# Nanobody binding to a bacterial DUF3135 domain-containing protein

An arginine stands beside a patch of valine and leucine side chains on the helical surface of the target, a bacterial DUF3135 domain-containing protein. The binder is a 124-residue nanobody. All structures and binding changes here are computed, and none is measured in the lab.

Target sequence: MQPHTKRQFSPDELSERARRHAMKSRENLQVASRLLELFPQILRSLKKSVSGKGARADREALIHPEYQSKVDQYIQVLGEGLEARIQFETHRMMLQAMQSQNAFHRVLQQKRFSNNPLK

Starting nanobody: QVQLVESGGGLVQTGDSLRLSCAASGRTFSVFNMGWFRQAPGKERELVAAISEKGDKTYYADFAKGRFTISRDNAKNMLYLRMSSLKPEDTAVYYCAASLGYDITPKEEEYEYWGQGTQVTVSS

Computed backbone of the complex, before any changes:
Amino acid sequence: MQPHTKRQFSPDELSERARRHAMKSRENLQVASRLLELFPQILRSLKKSVSGKGARADREALIHPEYQSKVDQYIQVLGEGLEARIQFETHRMMLQAMQSQNAFHRVLQQKRFSNNPLK
Amino acid sequence: QVQLVESGGGLVQTGDSLRLSCAASGRTFSVFNMGWFRQAPGKERELVAAISEKGDKTYYADFAKGRFTISRDNAKNMLYLRMSSLKPEDTAVYYCAASLGYDITPKEEEYEYWGQGTQVTVSS
């Protein structure tokens, strides 16, 4: 059995960390959504700057460095938002586990008091 | 929510230099085109300078060319405006602003996020 890494988070610390990760995730997802809305505009602008028409113009706009740069930004922002979501869920699960452990200890203490063993 | 906070304003004399800073919250700073705007009493807000998200393109209003320098540090989430040879006409509230637009722009309505502003006063 491998020893676990020491972990020392209070319920308040877990709650605060969860809040920060949730806010980060929300911000990143909002920015990602706004970036996604820009793609049609960028493609229309880039199609005007190429000499071809139809499918050729569409294809040249899609490989354009400026379009690819915005796609890269979208992927980065979305990825960081998903990471923050995972961190939020992890901290939320840790808080839930701690709360369940505390509830269990309360039940045990109540049973010890109610079942006074001095028979 | 992206938040922008300006600092570095104050009272200076004609000919002085001043550096304004804008701190951005969050980790999305690097996707924004950034701009500095100013508004003097009784006047409309106007662009001073703008910089692309990567910092490879800049734009300066005519009154700022040769005197002001916009820059950014994406690792620190900071935007800067170095102002030199300040004149009384430069007295205004200076605002940091952010845009997700495709390219840098002087149009105020294309900037989605704004700071509270910092006062710069240049005395004779």
């Amino acid at each position: 059995m491998q020893p676990h890494t020491k972990r020392q988070f209070s319920p308040d610390e877990l709650s605060e960390r969860a809040r920060r990760h949730a806010m980060k995730s929300r911000e990143n997802l909002q920015v990602a959504s706004r970036l996604l809305e820009l793609f049609p505009q960028i493609l229309r602008s880039l199609k005007k700057s190429v000499s071809g028409k139809g499918a050729r113009a569409d294809r040249e706009a899609l490989i354009h460095p400026e379009y690819q740069s915005k796609v890269d930004q979208y992927i980065q922002v979305l990825g960081e938002g998903l990471e923050a979501r995972i961190q939020f869920e992890t901290h939320r699960m840790m808080l839930q586990a701690m709360q369940s452990q505390n509830a269990f200890h309360r039940v045990l203490q109540q049973k010890r008091f109610s079942n006074n063993p001095l028979k | 929510q992206v938040q922008l906070v300006e600092s570095g304003g104050g009272l200076v004399q004609t000919g002085d230099s001043l550096r304004l800073s804008c701190a951005a919250s969050g980790r999305t700073f690097s996707v924004f085109n950034m701009g500095w705007f100013r508004q003097a009493p009784g006047k409309e807000r106007e662009l001073v300078a703008a910089i692309s998200e990567k910092g490879d393109k800049t734009y300066y209003a005519d009154f700022a060319k040769g005197r002001f320098t916009i820059s950014r540090d994406n690792a620190k989430n900071m935007l800067y405006l170095r102002m030199s040879s300040l004149k009384p006409e430069d007295t205004a509230v200076y605002y940091c602003a952010a845009s997700l637009g495709y390219d840098i722009t002087p149009k105020e309505e294309e900037y989605e996020y704004w700071g509270q502003g910092t006062q710069v006063t240049v005395s004779s």

Numbering runs sequentially along each chain, without an antibody scheme. Mutations are always in the binder. Each variant is built on and compared with the template, the best design up to that point.

(1) The G26A/L100P variant is predicted to lose affinity. In the template, Gly26 of CDR1 only grazes target Glu27, while Leu100 of CDR3 packs against target Val31, Arg34 and Leu35. The variant has no reliable pose. Proline shortens the side chain and constrains the backbone, but either mutation could be responsible.

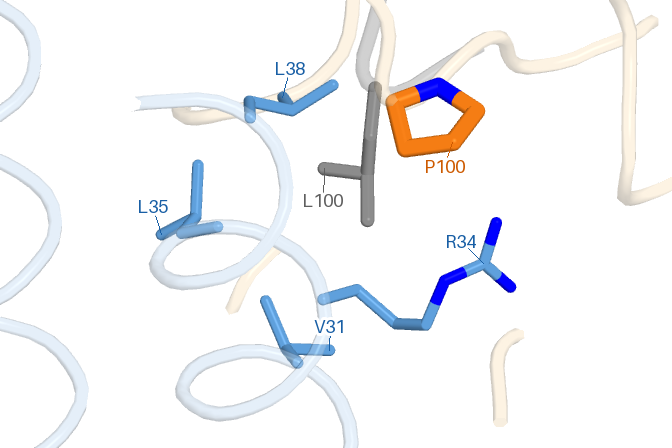
L100P laid onto the template's pose near target Val31, Arg34, Leu35 and Leu38, with the old side chain gray, the new one orange and target residues blue. Dashes in these pictures mark polar contacts in a single prediction; the text follows the consensus of the predictions, so the two can differ.

(2) With K57F and L100D, the binder is expected to bind the target less avidly. Lys57 of CDR2 has only marginal contact with target Glu66, and the variant cannot be placed with confidence. Aspartate might seem a partner for target Arg34, but it would also press a charge against Val31 and Leu35, a plausible cost that cannot be separated from K57F.

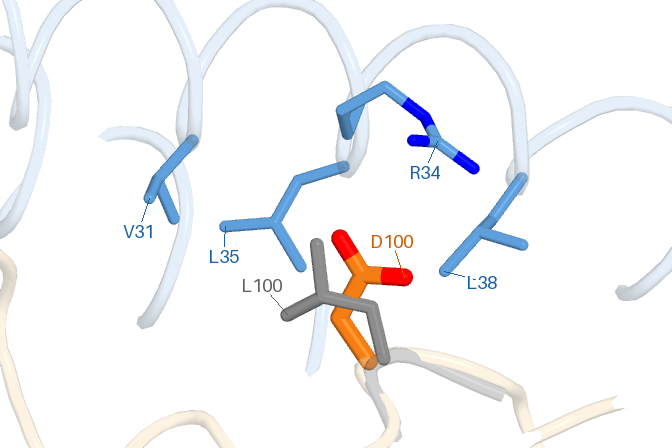
L100D laid onto the template's pose near target Val31, Arg34, Leu35 and Leu38.

(3) Relative to the template, V31T/E53R is predicted to bind worse. Binder Val31 in CDR1 packs on target Gln73, and Glu53 in CDR2 hydrogen-bonds to that same glutamine. The mutations add polarity and reverse a charge around one target residue, and no dependable pose emerges.

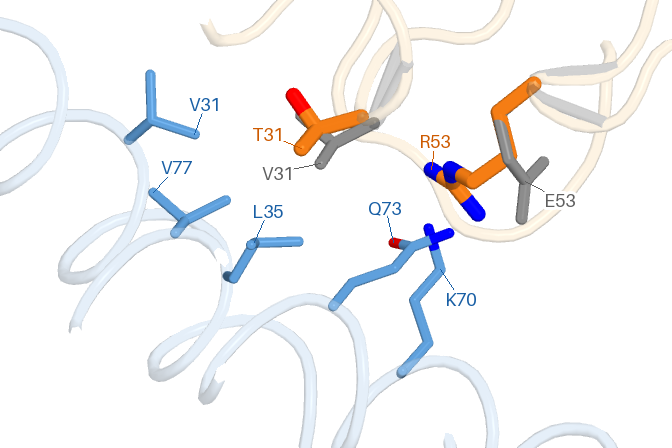
V31T and E53R laid onto the template's pose near target Val31, Leu35, Lys70, Gln73 and Val77.

(4) The R27L/L100Q variant's modelled engagement with the target fades. Arg27 of CDR1 lies against target Lys24, so leucine would remove a pairing of like charges. Glutamine, however, brings a polar amide to the largely nonpolar patch under Leu100. That may outweigh any relief, although the pose is too uncertain to tell.

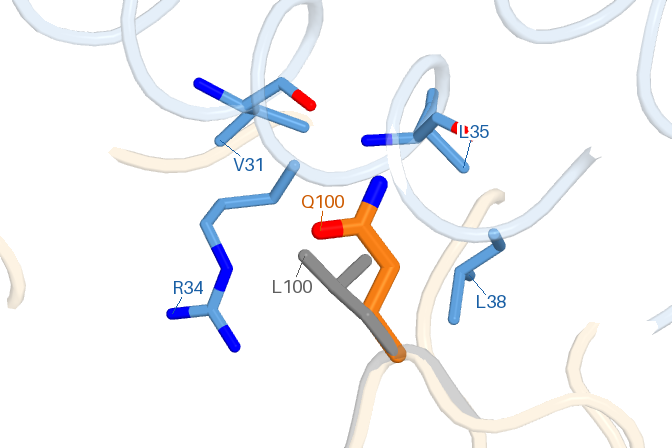
L100Q laid onto the template's pose near target Val31, Arg34, Leu35 and Leu38.

(5) E53I and L100F, when placed in the template, unfavorably shift predicted binding. Isoleucine cannot make Glu53's hydrogen bond to target Gln73, and phenylalanine keeps position 100 nonpolar but changes its shape. With no trustworthy pose, the two effects remain entangled.

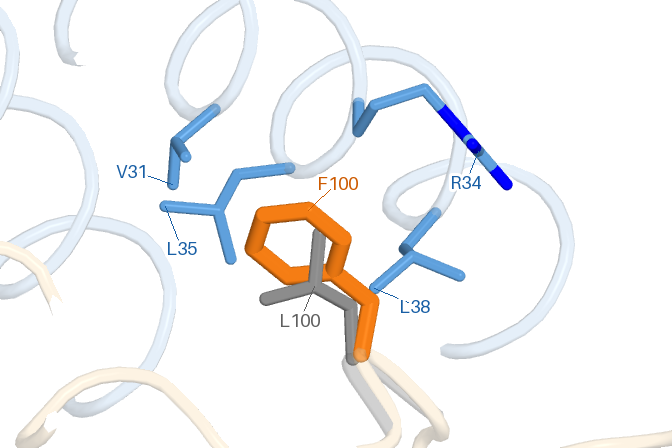
L100F laid onto the template's pose near target Val31, Arg34, Leu35 and Leu38.

(6) V31Y is expected to weaken the complex with the target. This mutation alone leaves the binder without a settled pose. The place where its valine meets target Gln73 probably has too little room for an aromatic ring.

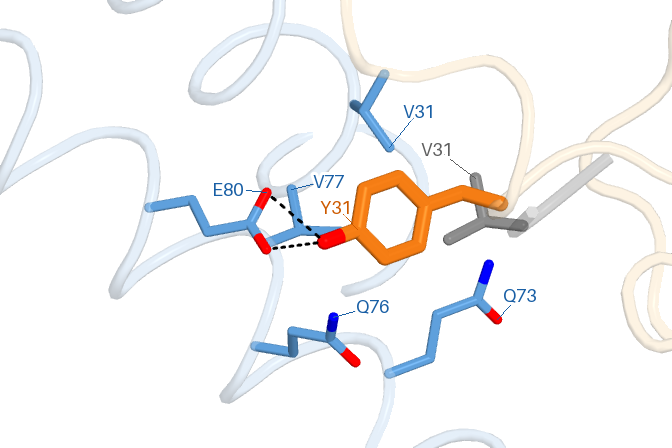
V31Y with target Val31, Gln73, Gln76, Val77 and Glu80.

(7) The E53M variant is predicted to lose affinity, and its placement is unreliable. Methionine has a similar reach to glutamate but no carboxylate, which suggests that the hydrogen bond to target Gln73 matters more than filling the space.

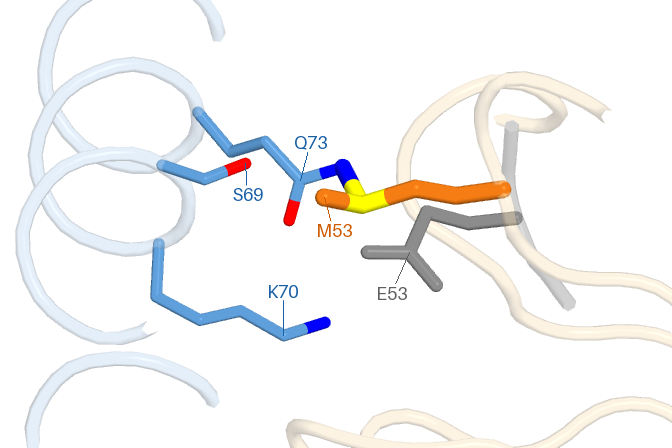
E53M with target Ser69, Lys70 and Gln73.

(8) With D103R, the binder is expected to bind the target more avidly. Asp103 in CDR3 makes no lasting contact, whereas arginine forms a salt bridge with target Glu66. A long, positive side chain appears to suit this acidic spot. This variant becomes the template.

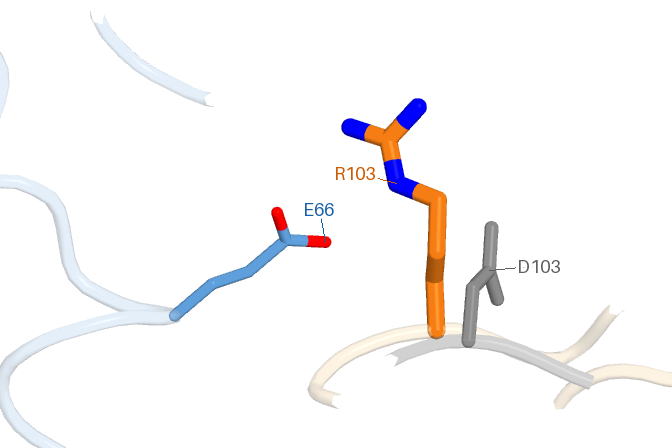
D103R with target Glu66.

(9) Relative to the new template, G101K is predicted to bind worse. Gly101 in CDR3 hydrogen-bonds through its backbone to target Lys70, while lysine bonds to target Gln41 instead. Also lost are Leu100's backbone bond to Lys70, Tyr102's packing on target Leu46 and Thr28's packing on target Glu27. A long side chain here seems to unseat the loop.

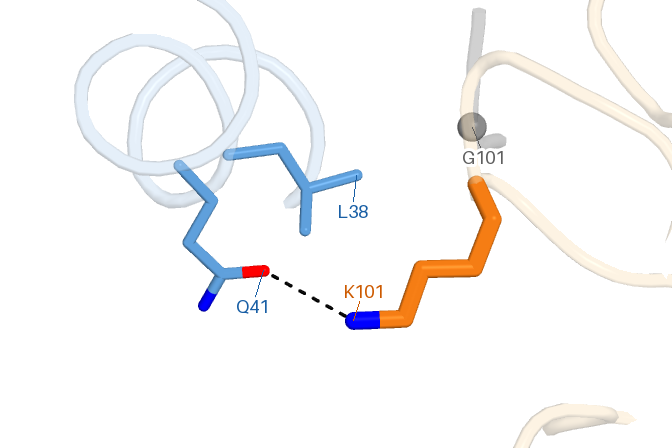
G101K with target Leu38 and Gln41.

(10) The R103A variant's computed engagement with the target fades. Alanine gives up the salt bridge to target Glu66 and makes no steady contact of its own. The earlier predicted gain therefore seems to come from the arginine itself, beyond simply removing an aspartate.

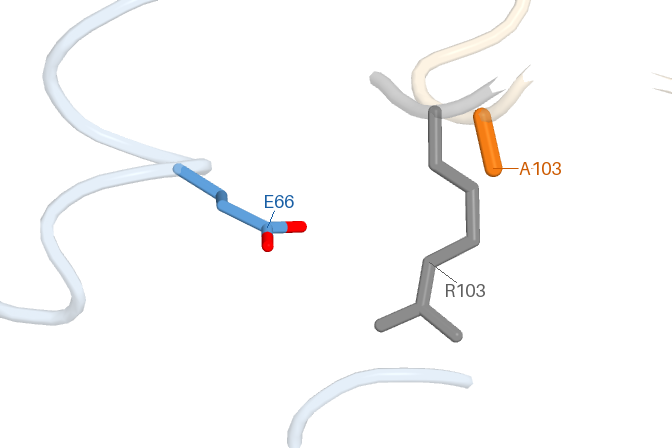
R103A with target Glu66.

(11) T28G, when placed in the template, shifts predicted binding sharply for the worse. Thr28 in CDR1 hydrogen-bonds to target Glu27 and packs on Glu27, Asn28 and Val31. Glycine removes both hydroxyl and methyl groups and may loosen the loop. No credible pose remains, pointing to Thr28 as an anchor.

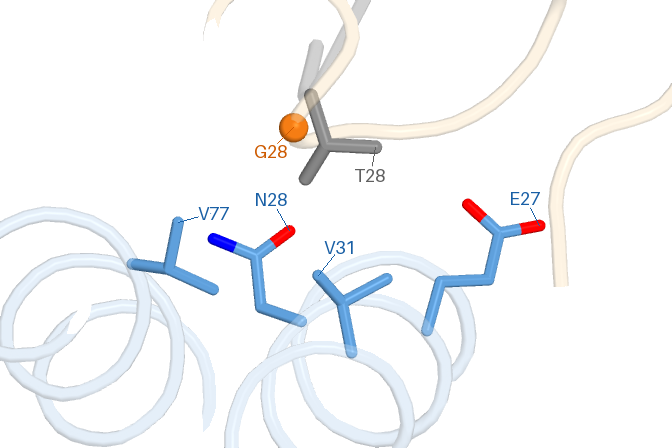
T28G with target Glu27, Asn28, Val31 and Val77.

(12) L100Y is expected to weaken the complex. Tyrosine still packs on target Val31 and Arg34, but loses Leu35, and neither it nor Gly101 keeps a backbone bond to target Lys70. Binder Val31 gains packing on target Val31 and Leu35, evidently too little to compensate. The larger ring probably displaces CDR3.

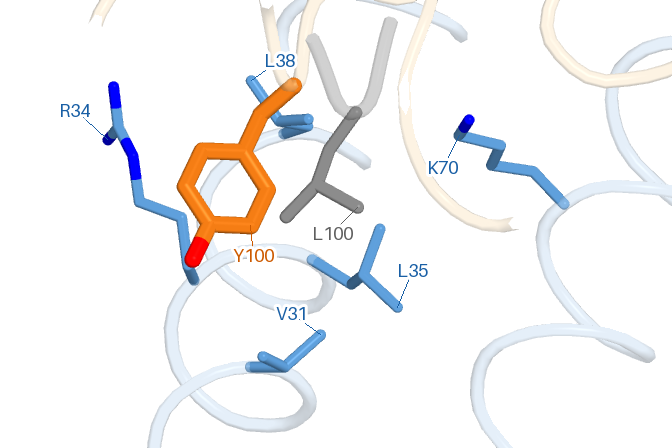
L100Y with target Val31, Arg34, Leu35, Leu38 and Lys70.

(13) The L100Y/R103N variant is predicted to lose much of its affinity. It has no convincing pose, although L100Y alone retains one. Neutral asparagine cannot form the salt bridge to target Glu66, which may be especially costly when position 100 already fits poorly.

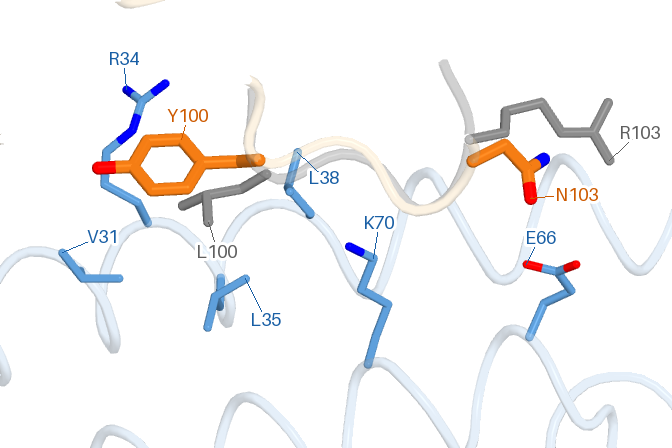
L100Y and R103N with target Val31, Arg34, Leu35, Leu38, Glu66 and Lys70.

(14) With F32Y and G101R, the binder is expected to bind far less avidly. Phe32 in CDR1 only brushes target Val31, while Gly101 supplies a backbone bond to target Lys70. The variant's position is unresolved. Arginine may disturb CDR3 as lysine seems to, but the added hydroxyl at position 32 could also contribute.

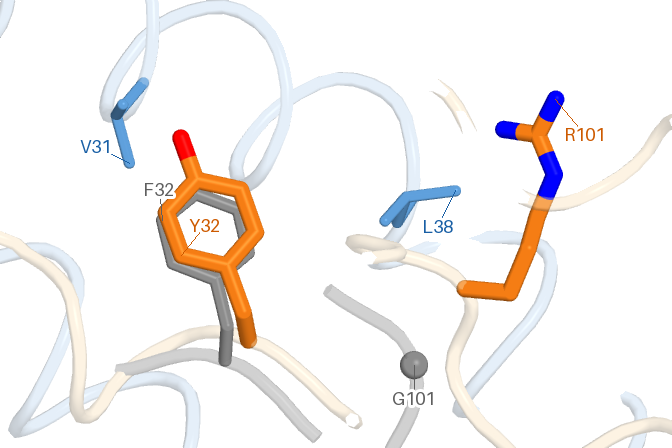
G101R and F32Y with target Val31 and Leu38.

(15) Relative to the template, E53D/Y102L is predicted to bind better. Aspartate keeps the hydrogen bond to target Gln73. Tyr102 packs on target Ile42, Ser45, Leu46, Glu66 and Lys70, whereas leucine keeps just Leu46 and Glu66. Elsewhere, framework Ser25 gains a hydrogen bond to target Glu27, binder Val31 packs on target Val77, and Phe32 settles against target Val31, though Thr28 stops packing on Glu27. The smaller side chains may let the binder seat better, but neither can be credited alone. Both are carried into the template.

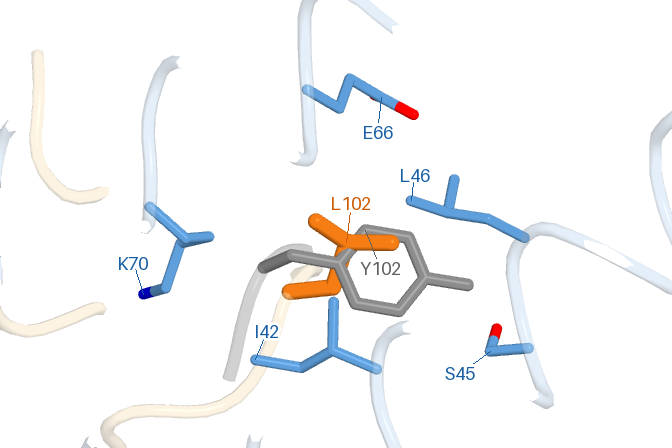
Y102L with target Ile42, Ser45, Leu46, Glu66 and Lys70.

(16) The F32V/L100E variant's modelled engagement with the target fades steeply, and no clear pose is found. Valine may fall short of target Val31, where Phe32 now packs, and glutamate brings a charge to Leu100's contact with target Val31 and Leu35. Both could erode the same nonpolar patch.

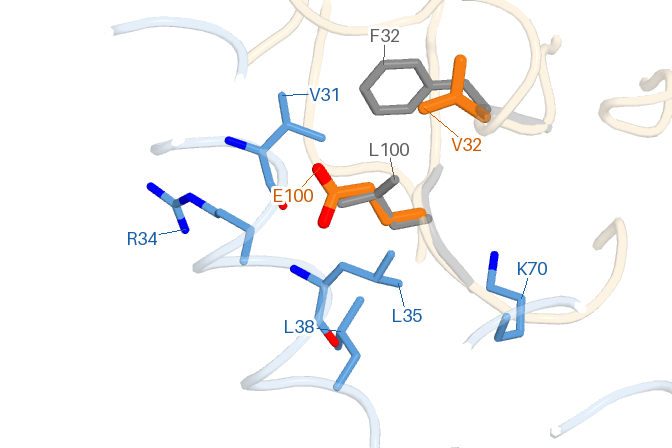
L100E and F32V laid onto the template's pose near target Val31, Arg34, Leu35, Leu38 and Lys70.

(17) G26R, when placed in the template, leaves predicted binding about where it was. Arginine packs on target Glu27, which glycine hardly reaches, but forms no salt bridge. The added contact brings no evident benefit, and the template keeps Gly26.

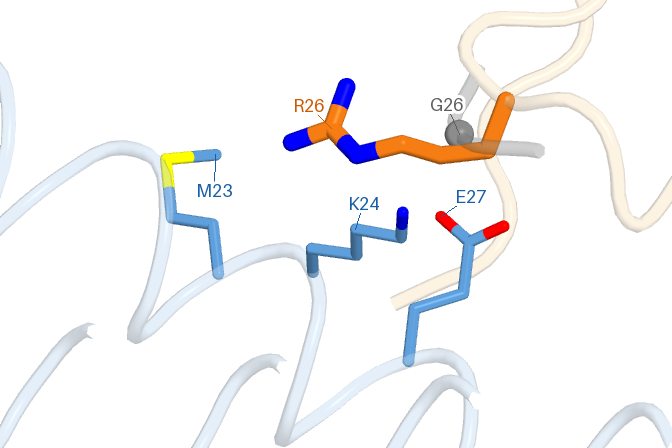
G26R with target Met23, Lys24 and Glu27.

(18) R27Y and E112D together are expected to strengthen the complex. Tyrosine ends the like-charge pairing with target Lys24 and packs on target Glu27. In CDR3, Glu112 bridges to target Arg34 in the starting design but only skims Arg34 and Leu38 in the template; aspartate packs on Arg34 and restores the salt bridge. Thr28 trades its hydrogen bond to Glu27 and its packing on target Asn28 for hydrogen bonds to Asn28 and packing on target Gln76. Better charge matching is a plausible explanation, though neither mutation is tested alone. Both are kept.

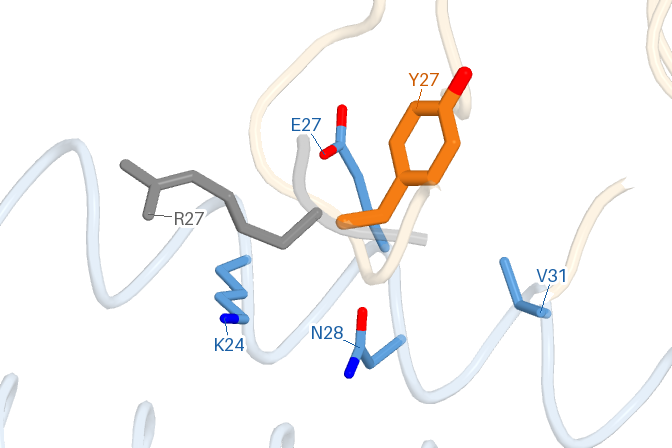
R27Y with target Lys24, Glu27, Asn28 and Val31.

Variant 18 is the best design overall, carrying R27Y, E53D, Y102L, D103R and E112D. It is predicted to bind far better than the starting nanobody, with a confidently modelled interface.

Final nanobody: QVQLVESGGGLVQTGDSLRLSCAASGYTFSVFNMGWFRQAPGKERELVAAISDKGDKTYYADFAKGRFTISRDNAKNMLYLRMSSLKPEDTAVYYCAASLGLRITPKEEEYDYWGQGTQVTVSS

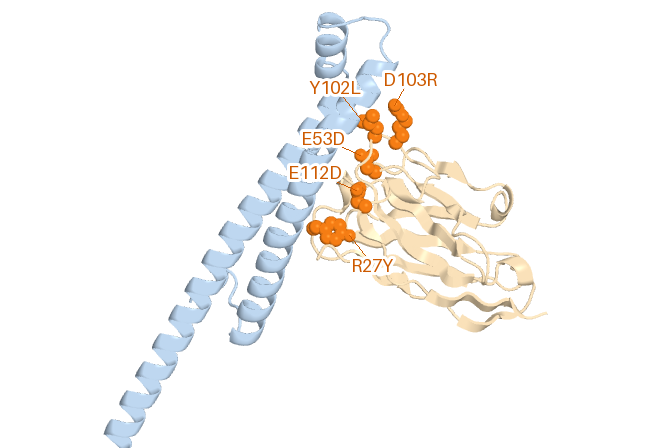
The final complex, with the target pale blue, the binder pale orange and side chains that differ from the start as orange spheres.

The predictions favor a binder that covers the target's nonpolar patch closely and matches the charges around it. In CDR3, that means leucine at 100 against target Val31, Arg34 and Leu35, and glycine at 101, with both backbones bonding to target Lys70. Arginine at 103 pairs with target Glu66, the clearest gain from a single mutation. Leucine at 102, which lies against target Ile42 and Leu46 in the final model, and aspartate at 112, opposite target Arg34, are supported only as parts of double mutations.

In CDR1, the predictions favor threonine at 28, which ends up hydrogen-bonded to target Asn28 and Glu80, and a compact valine at 31 against target Gln73 and Val77. Phe32 covers target Val31. CDR2 appears to need a hydrogen-bonding side chain at 53 for target Gln73, and either acid supplies one. Aspartate there and an uncharged tyrosine at 27, near target Lys24 and Glu27, likewise rest on paired evidence.

The predictions disfavor stripping the side chain from 28 or 103, and placing tyrosine at 31, methionine at 53 or a long basic residue at 101. Leu100 is best left alone: every variant that replaces it is predicted to bind worse, although only tyrosine is tested by itself.